A minibinder against bleomycin resistance protein

The starting design is an 81-residue minibinder that lays two helices against a patch of strands and loops on its target, bleomycin resistance protein. All structures and binding effects described here are computed predictions, not experimental results.

Target sequence: MSGWPRTDSRATTAKRYMFKAAIPVLHVSNSAAAEEFYCNRLGFRQEFAYRPFGGPDPCYMGLARDEAELHVSSFSGDGVAGGVVFLLVDDVDELHEELRRKGVPIDTGPIDQDWGNREMYVKDADGNSIRFFCPIGG

Starting design: NNPKRTPEEGRELKMDRQVMAIYNPQQQFLNSLAEQIQAAADAGDDDKLELYQNQYEIVKKQKADHYKKHKKRIDKILYGN

In silico complex, binder last:
């Protein structure tokens, strides 16, 4: 049975269904407040919204900025309440200046952490913590 | 910017995510409403029962409409057809 294709050749050339992304789903109590915080202040773009009953809530929204994506949900029992998301950014200090100009209260930092990151944390109205980081000395 | 993807593959994966990003919550919310309907029925709360049943029918129709619009894509993702 020597006509079998080489298994390693097929394994190396075939498209693989690897993990492609992780998308956190955060619980928010008010979609308009979430739009203000994530879109107007943090610069995310709303990519879609699902509002089944015609009002502003309940709502499920997909949000993206650059290569980062997250979802927020005001559906009862959906999403992680008080969630934590780390976001790798190019420069925490440049982002700090941007957020300061936009009136975003800074919960923590910018600060150099012992594990080698410069980090800065902000919170939305529901206590979800968005933590920006970049490597020190990058 | 995944260097292992062509631009066309990237657009297809994004469309897959967007379609399923609505389809999955619709099913989860129907499941949640079914539980709330049962709880309202058990409690004899006719106002909540009527509210949740109406919401259930609205979401059920929206799910059917979304599925009909994206049937080939959803079937491919879920069943490989």
């Amino acid at each position: 049975m020597s006509g079998w294709p080489r298994t390693d050749s097929r394994a190396t050339t075939a498209k693989r269904y690897m993990f492609k992304a992780a998308i956190p789903v955060l619980h928010v109590s008010n979609s308009a407040a979430a739009e203000e915080f994530y879109c107007n202040r943090l610069g995310f773009r709303q990519e879609f919204a699902y509002r089944p009953f015609g009002g502003p809530d309940p709502c499920y929204m997909g949000l993206a900025r650059d290569e980062a994506e997250l979802h927020v949900s005001s559906f009862s029992g959906d999403g992680v309440a008080g969630g934590v998301v780390f976001l790798l950014v190019d420069d925490v200090d440049e982002l700090h200046e941007e957020l300061r100009r936009k009136g975003v209260p800074i919960d923590t930092g910018p600060i150099d952490q012992d594990w080698g990151n410069r980090e800065m944390y902000v919170k939305d109205a529901d206590g979800n913590s968005i933590r920006f980081f970049c490597p020190i000395g990058g | 910017n995944n260097p292992k993807r062509t631009p066309e593959e990237g657009r297809e994966l994004k469309m897959d995510r967007q379609v399923m990003a609505i389809y999955n919550p619709q099913q989860q919310f129907l499941n949640s409403l079914a539980e709330q309907i049962q709880a309202a029925a058990d409690a004899g709360d006719d106002d909540k029962l009527e509210l949740y049943q109406n919401q259930y029918e609205i979401v059920k129709k929206q799910k059917a409409d979304h599925y009909k619009k994206h049937k080939k894509r959803i079937d491919k993702i879920l069943y490989g057809n």

Helix 1 of the binder supplies most of the interface. Its Ala21 and Ile22 rest on target Phe48, Pro25 on target Tyr60, Gln26 on target Tyr50, and Phe29 on target Phe53 and Phe75. Lys14 and Arg17 form salt bridges with target Glu47 and Glu69, respectively. From helix 2, Gln55, Ile58 and Val59 gather around target Phe53, while Gln62 hydrogen-bonds to target Tyr50 and the backbone of target Pro52. Positive charges also come close together, with binder Arg5 near target Lys20 and binder Lys14 near target Arg45.

Each step edits the current lead, meaning the best design so far, and is compared with it. Residues belong to the binder unless marked as the target's.

Step 1. F29H is predicted to diminish binding. Phe29, on helix 1, lies against the target's loop residues Phe53 and Phe75, and with histidine there the binder cannot be placed reliably. A smaller, more polar ring is probably a poorer partner for these hydrophobic side chains. The starting design remains the current lead.

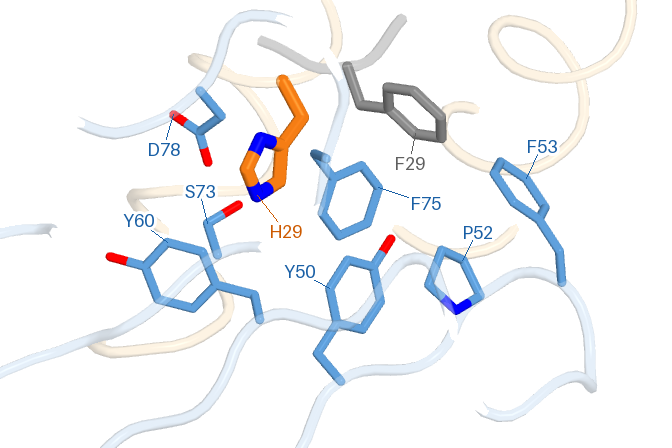
F29H is shown with the old side chain in gray, the new one in orange and target residues, including Phe53 and Phe75, in blue. Throughout, dashed lines are the polar contacts of just the one model drawn; the text goes by what most predictions agree on, which may be fewer bonds.

Step 2. N1H+I58F is computed to be unfavorable and is dropped. Asn1, in the opening loop, only grazes target Glu67, whereas Ile58 on helix 2 sits against target Phe53. The edited binder has no dependable pose. Crowding of target Phe53 by the larger ring is plausible, but the effects of the two edits cannot be separated.

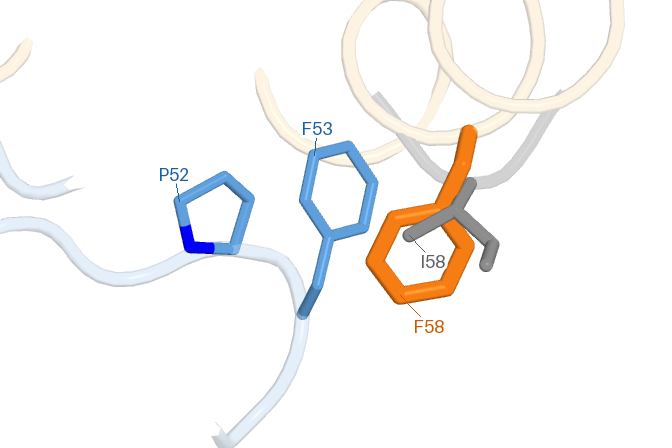
I58F is shown beside target Pro52 and Phe53.

Step 3. R17I+S32W is predicted to boost binding greatly. Position 17 trades its salt bridge with target Glu69 for hydrophobic contact with target Ile23. Farther along helix 1, Trp32 reaches target Ser76, where serine had no lasting contact. The pose also shifts: Gln18 meets target Phe48, Gln26 gains a hydrogen bond to target Tyr50, and Val59 leaves target Pro52. The gain could come from either side chain or from the new seating. Both edits are carried forward in the current lead.

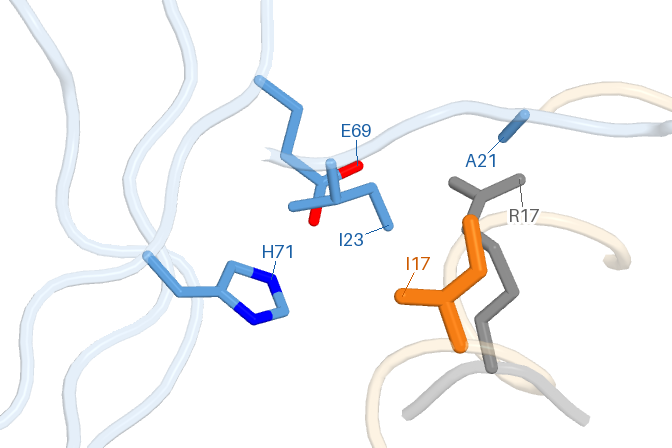
R17I is shown with target Ala21, Ile23, Glu69 and His71.

Step 4. F29H, now made on the new lead, is again predicted to be deleterious. This time the contacts can be compared: histidine keeps target Phe75 but loses target Phe53. Phenylalanine's value thus seems to lie in spanning the two target rings, and it stays.

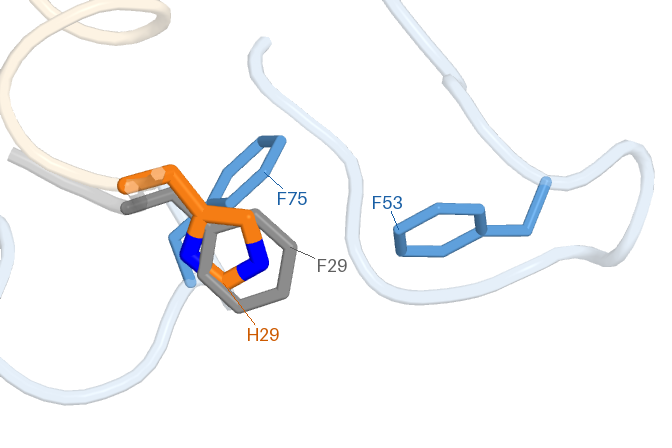
F29H is shown with target Phe53 and Phe75.

Step 5. Q18M+Q26Y is computed to be strongly unfavorable. In the current lead, Gln18 rests on target Phe48, and Gln26 both touches and hydrogen-bonds to target Tyr50. No trustworthy pose emerges after these helix 1 edits. A bulky tyrosine may not fit where glutamine meets target Tyr50, although the methionine could also contribute. Neither edit is kept.

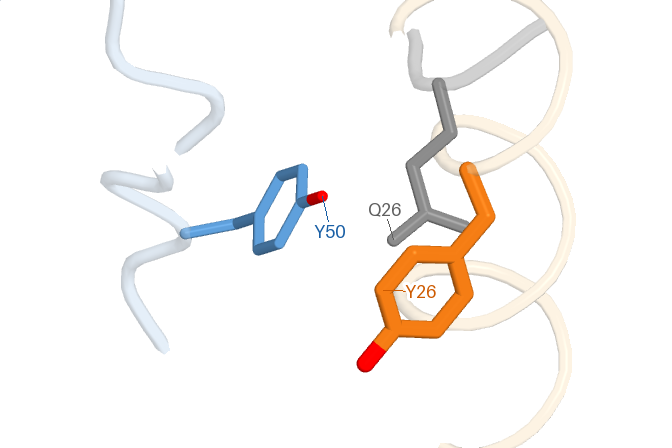
Q26Y is shown next to target Tyr50.

Step 6. Q62I is predicted to diminish binding sharply. From helix 2, Gln62 lies against target Pro52 and hydrogen-bonds to its backbone and to target Tyr50. Isoleucine touches both residues, but its side chain cannot form hydrogen bonds. Nonpolar contact apparently does not make up for leaving those target groups without their partner, so Gln62 is retained.

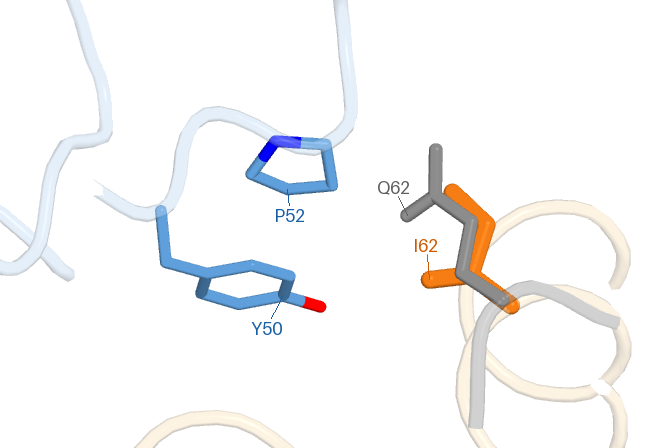
Q62I is shown with target Tyr50 and Pro52.

Step 7. Q62K is also predicted to be highly deleterious. Lysine preserves the contact with target Pro52 but loses the hydrogen bonds. Being long and polar seems insufficient: glutamine's neutral amide can both donate and accept, whereas lysine's charged tip only donates and is costly to shield from water. The current lead stands.

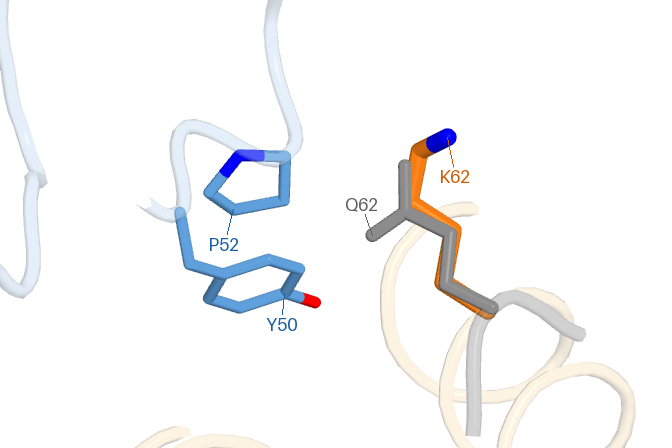
Q62K is shown beside target Tyr50 and Pro52.

Step 8. A21L is computed to be very unfavorable and is discarded. Ala21 faces the target's strands from helix 1, just brushing target Phe48, Tyr60 and His71. With leucine, the binder's placement becomes uncertain. Light contact need not mean spare room, and the larger side chain probably holds the helix away from the sheet.

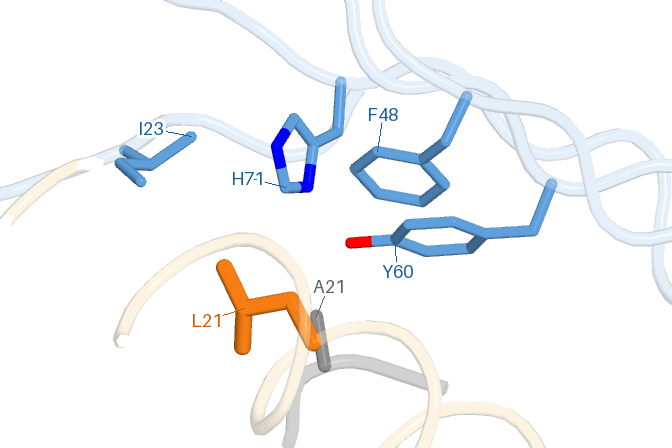
A21L is shown among target Ile23, Phe48, Tyr60 and His71.

Step 9. K14Y+P25W is predicted to diminish binding greatly. Lys14, which in the current lead pairs with target Glu69, gives way to a tyrosine that touches the acid without a salt bridge. Trp25 keeps proline's contacts with target Tyr60 and Phe75 and adds target Tyr50 and Asp78, but Trp32 comes off target Ser76. The lost charge pair, excess bulk at position 25, or both may be responsible. Neither edit is carried forward.

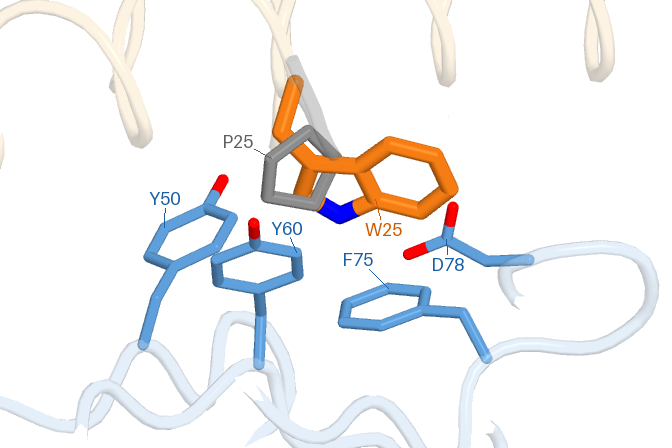
P25W is shown among target Tyr50, Tyr60, Phe75 and Asp78.

Step 10. V59A is predicted to be strongly deleterious. Val59 presses against target Phe53 from helix 2, while alanine only skims target Tyr50. Elsewhere, Phe29 picks up target Pro52 and Gln26 loses its hydrogen bond to target Tyr50. Trimming the valine likely removes hydrophobic support for this target loop and unsettles its surroundings. Val59 stays.

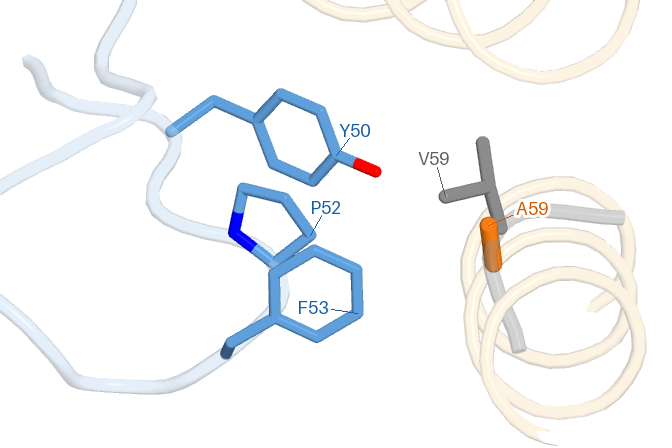
V59A is shown with target Tyr50, Pro52 and Phe53.

Step 11. For Q62N, the computed effect is again highly unfavorable. Asparagine offers the same amide on a chain one carbon shorter, and it makes only faint contact with target Tyr50 and Pro52, without the hydrogen bonds. Together with the isoleucine and lysine results, this suggests that the site needs both glutamine's chemistry and its reach. The current lead is unchanged.

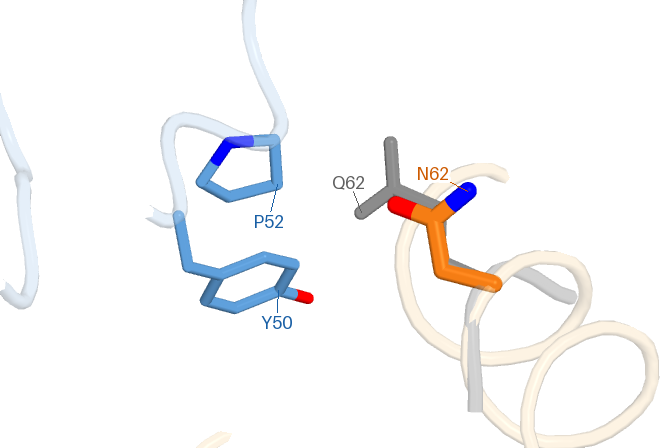
Q62N is shown near target Tyr50 and Pro52.

Step 12. P25I is predicted to be beneficial. Isoleucine keeps target Tyr60 and Phe75 and extends to target Tyr50 and Asp78. Nearby, Gln28 gains a hydrogen bond to target Asp78, while Gln26 loses its bond to target Tyr50. A medium-sized hydrophobic side chain probably fills this aromatic hollow better, and replacing proline may also relax helix 1. Tryptophan reaches the same target residues in step 9, so fit may matter more than reach, though K14Y clouds that comparison. P25I joins R17I+S32W in the current lead.

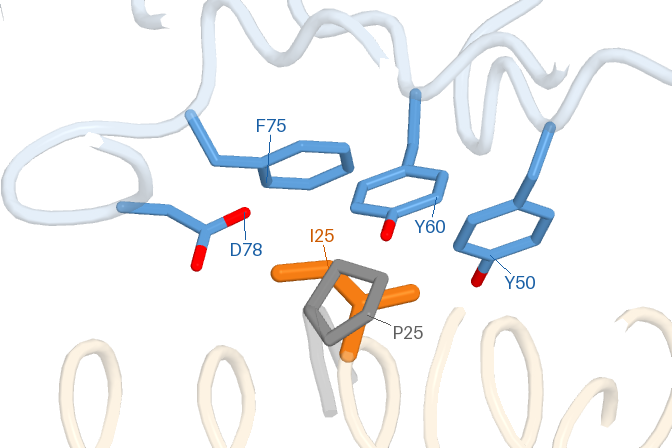
P25I is shown among target Tyr50, Tyr60, Phe75 and Asp78.

Step 13. Q18L is predicted to be neutral and is not adopted. Leucine rests on target Phe48 as glutamine does, and Leu13 loses its contact with target Lys20. Extra hydrophobicity at position 18 appears to bring no net benefit.

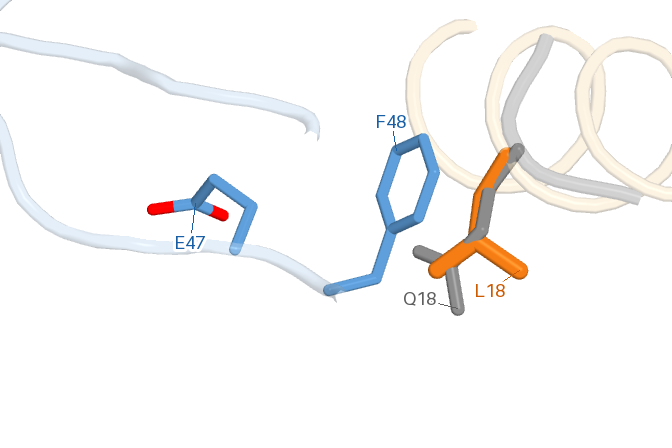
Q18L is shown beside target Glu47 and Phe48.

Step 14. I17T+Q55Y leaves predicted binding about the same. Threonine, branched like isoleucine but smaller and more polar, maintains the contact with target Ile23. On helix 2, tyrosine takes over glutamine's contact with target Phe53. Both positions seem tolerant, although opposing effects could be canceling. The current lead keeps Ile17 and Gln55.

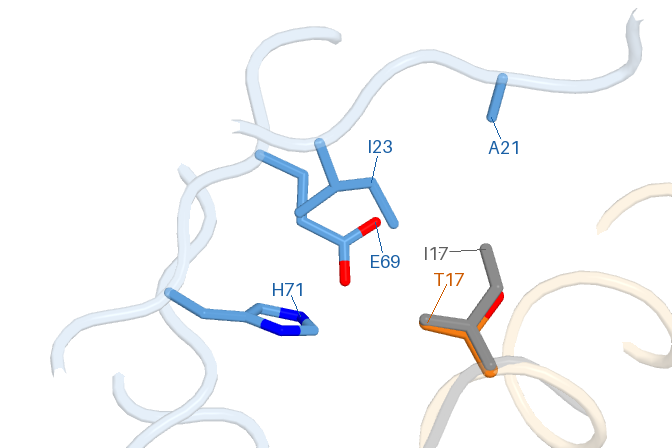
I17T is shown with target Ala21, Ile23, Glu69 and His71.

Step 15. Q18R is computed to make little difference. Arginine also lies against target Phe48 and forms no salt bridge with neighboring target Glu47. The contact may need only the nonpolar portion that glutamine, leucine and arginine all provide. Gln18 remains.

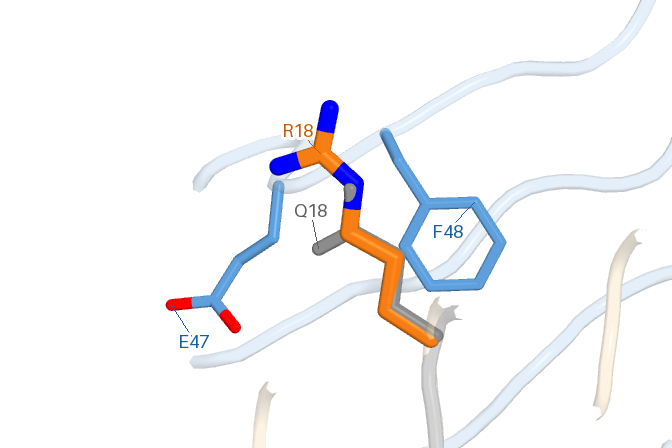
Q18R is shown near target Glu47 and Phe48.

Step 16. W32L+Q55Y is predicted to be neutral overall, and neither edit is taken up. Leucine scarcely reaches target Ser76, against which tryptophan rests, and Tyr55 again preserves the contact with target Phe53. Unless the tyrosine compensates for a loss, the large ring at position 32 looks dispensable in this design.

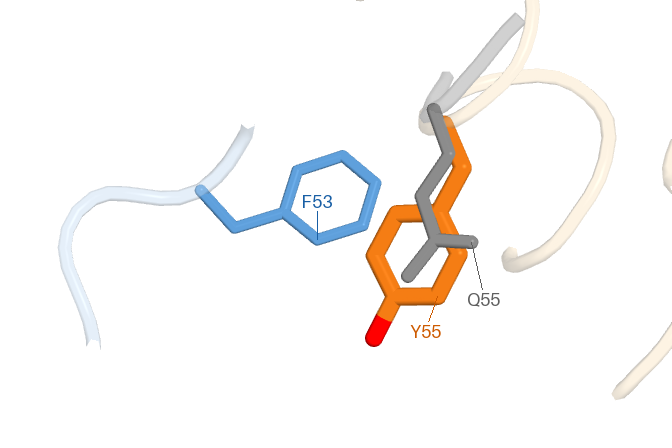
Q55Y is shown next to target Phe53.

Step 17. With N2P, predicted binding is essentially unchanged. Neither asparagine nor proline makes a persistent target contact from the binder's opening loop, so stiffening the backbone here presumably matters little to the interface. The edit is not kept.

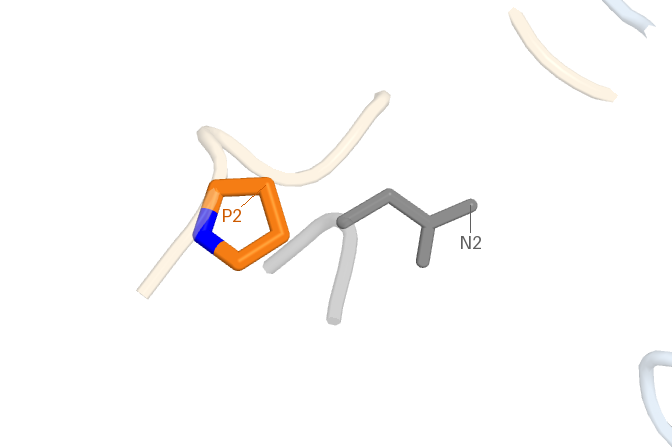
N2P is shown with the old binder laid onto the new pose and no target residue close enough to draw.

Step 18. Q18I is computed to be neutral as well. Isoleucine holds the contact with target Phe48, and Lys14 gains a contact with target Glu47 without evident benefit. Position 18 appears to accept varied shapes as well as varied polarity. The current lead stays as it is.

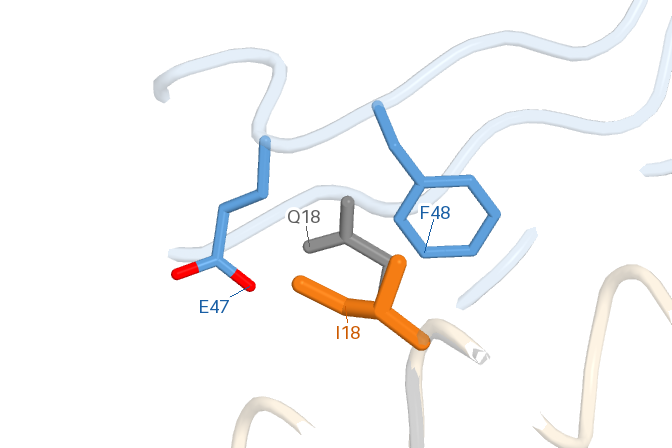
Q18I is shown with target Glu47 and Phe48.

Step 19. I17S is predicted neither to boost nor to diminish binding appreciably, so Ile17 is retained. Serine gives up isoleucine's firm contact with target Ile23 and only brushes that residue and target Glu69 and His71. Hydrophobic contact here therefore seems unnecessary in the current lead. The gain in step 3 may owe something to removing arginine and reseating the binder, but no variant tests that alone.

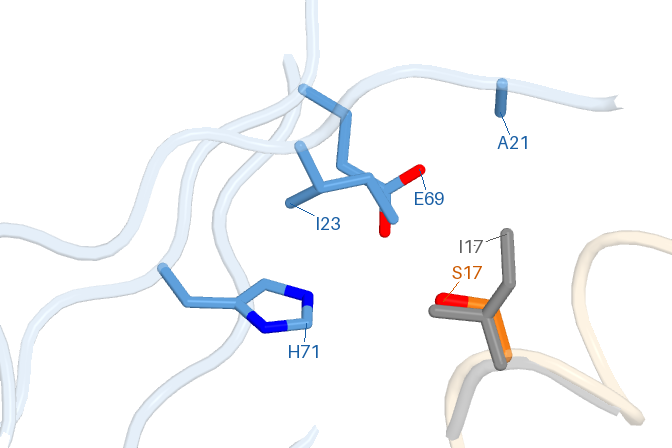
I17S is shown among target Ala21, Ile23, Glu69 and His71.

The best design overall is the one from step 12, carrying R17I+P25I+S32W. It is predicted to bind far better than the starting design, and its interface is modelled with confidence.

Final design: NNPKRTPEEGRELKMDIQVMAIYNIQQQFLNWLAEQIQAAADAGDDDKLELYQNQYEIVKKQKADHYKKHKKRIDKILYGN

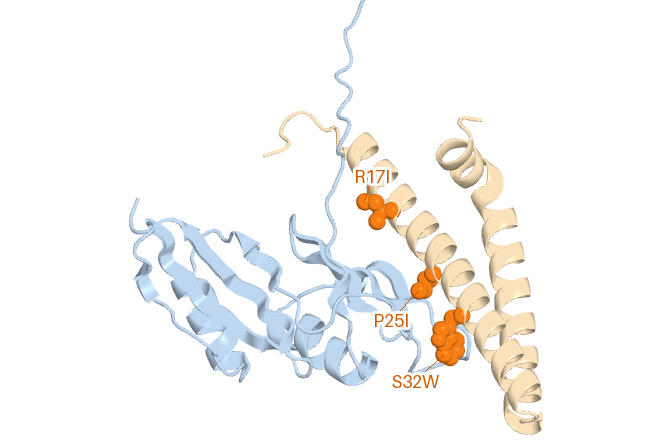
The whole final complex is shown with the target in pale blue, the binder in pale orange and the side chains changed by R17I+P25I+S32W as orange spheres.

The predictions favor a binder that covers the target's aromatic patch of Phe48, Tyr50, Phe53, Tyr60 and Phe75 with hydrophobic side chains of well-matched size. On helix 1, that means a small alanine at position 21, isoleucine at 25 and phenylalanine at 29. On helix 2, it means valine at 59 against target Phe53. Ile22 and Ile58 also cover the patch, though the first is never edited and the second only as part of a pair.

The clearest polar preference is glutamine at 62, whose amide reaches target Tyr50 and the backbone of target Pro52. Lys14, paired with target Glu69, and Gln26, against target Tyr50, are prudent to keep, although their evidence also comes from paired edits. The hydrogen bonds from Gln28 to target Asp78 and from Arg5 to the backbone of target Lys20 remain untested.

There is more freedom at position 17, which accepts isoleucine or serine, at 18, which accepts glutamine, leucine, arginine or isoleucine, at 2, and probably at 32 and 55. The predictions argue against adding bulk at 21, putting histidine at 29, shrinking the side chain at 59, or giving up the hydrogen bonds of Gln62.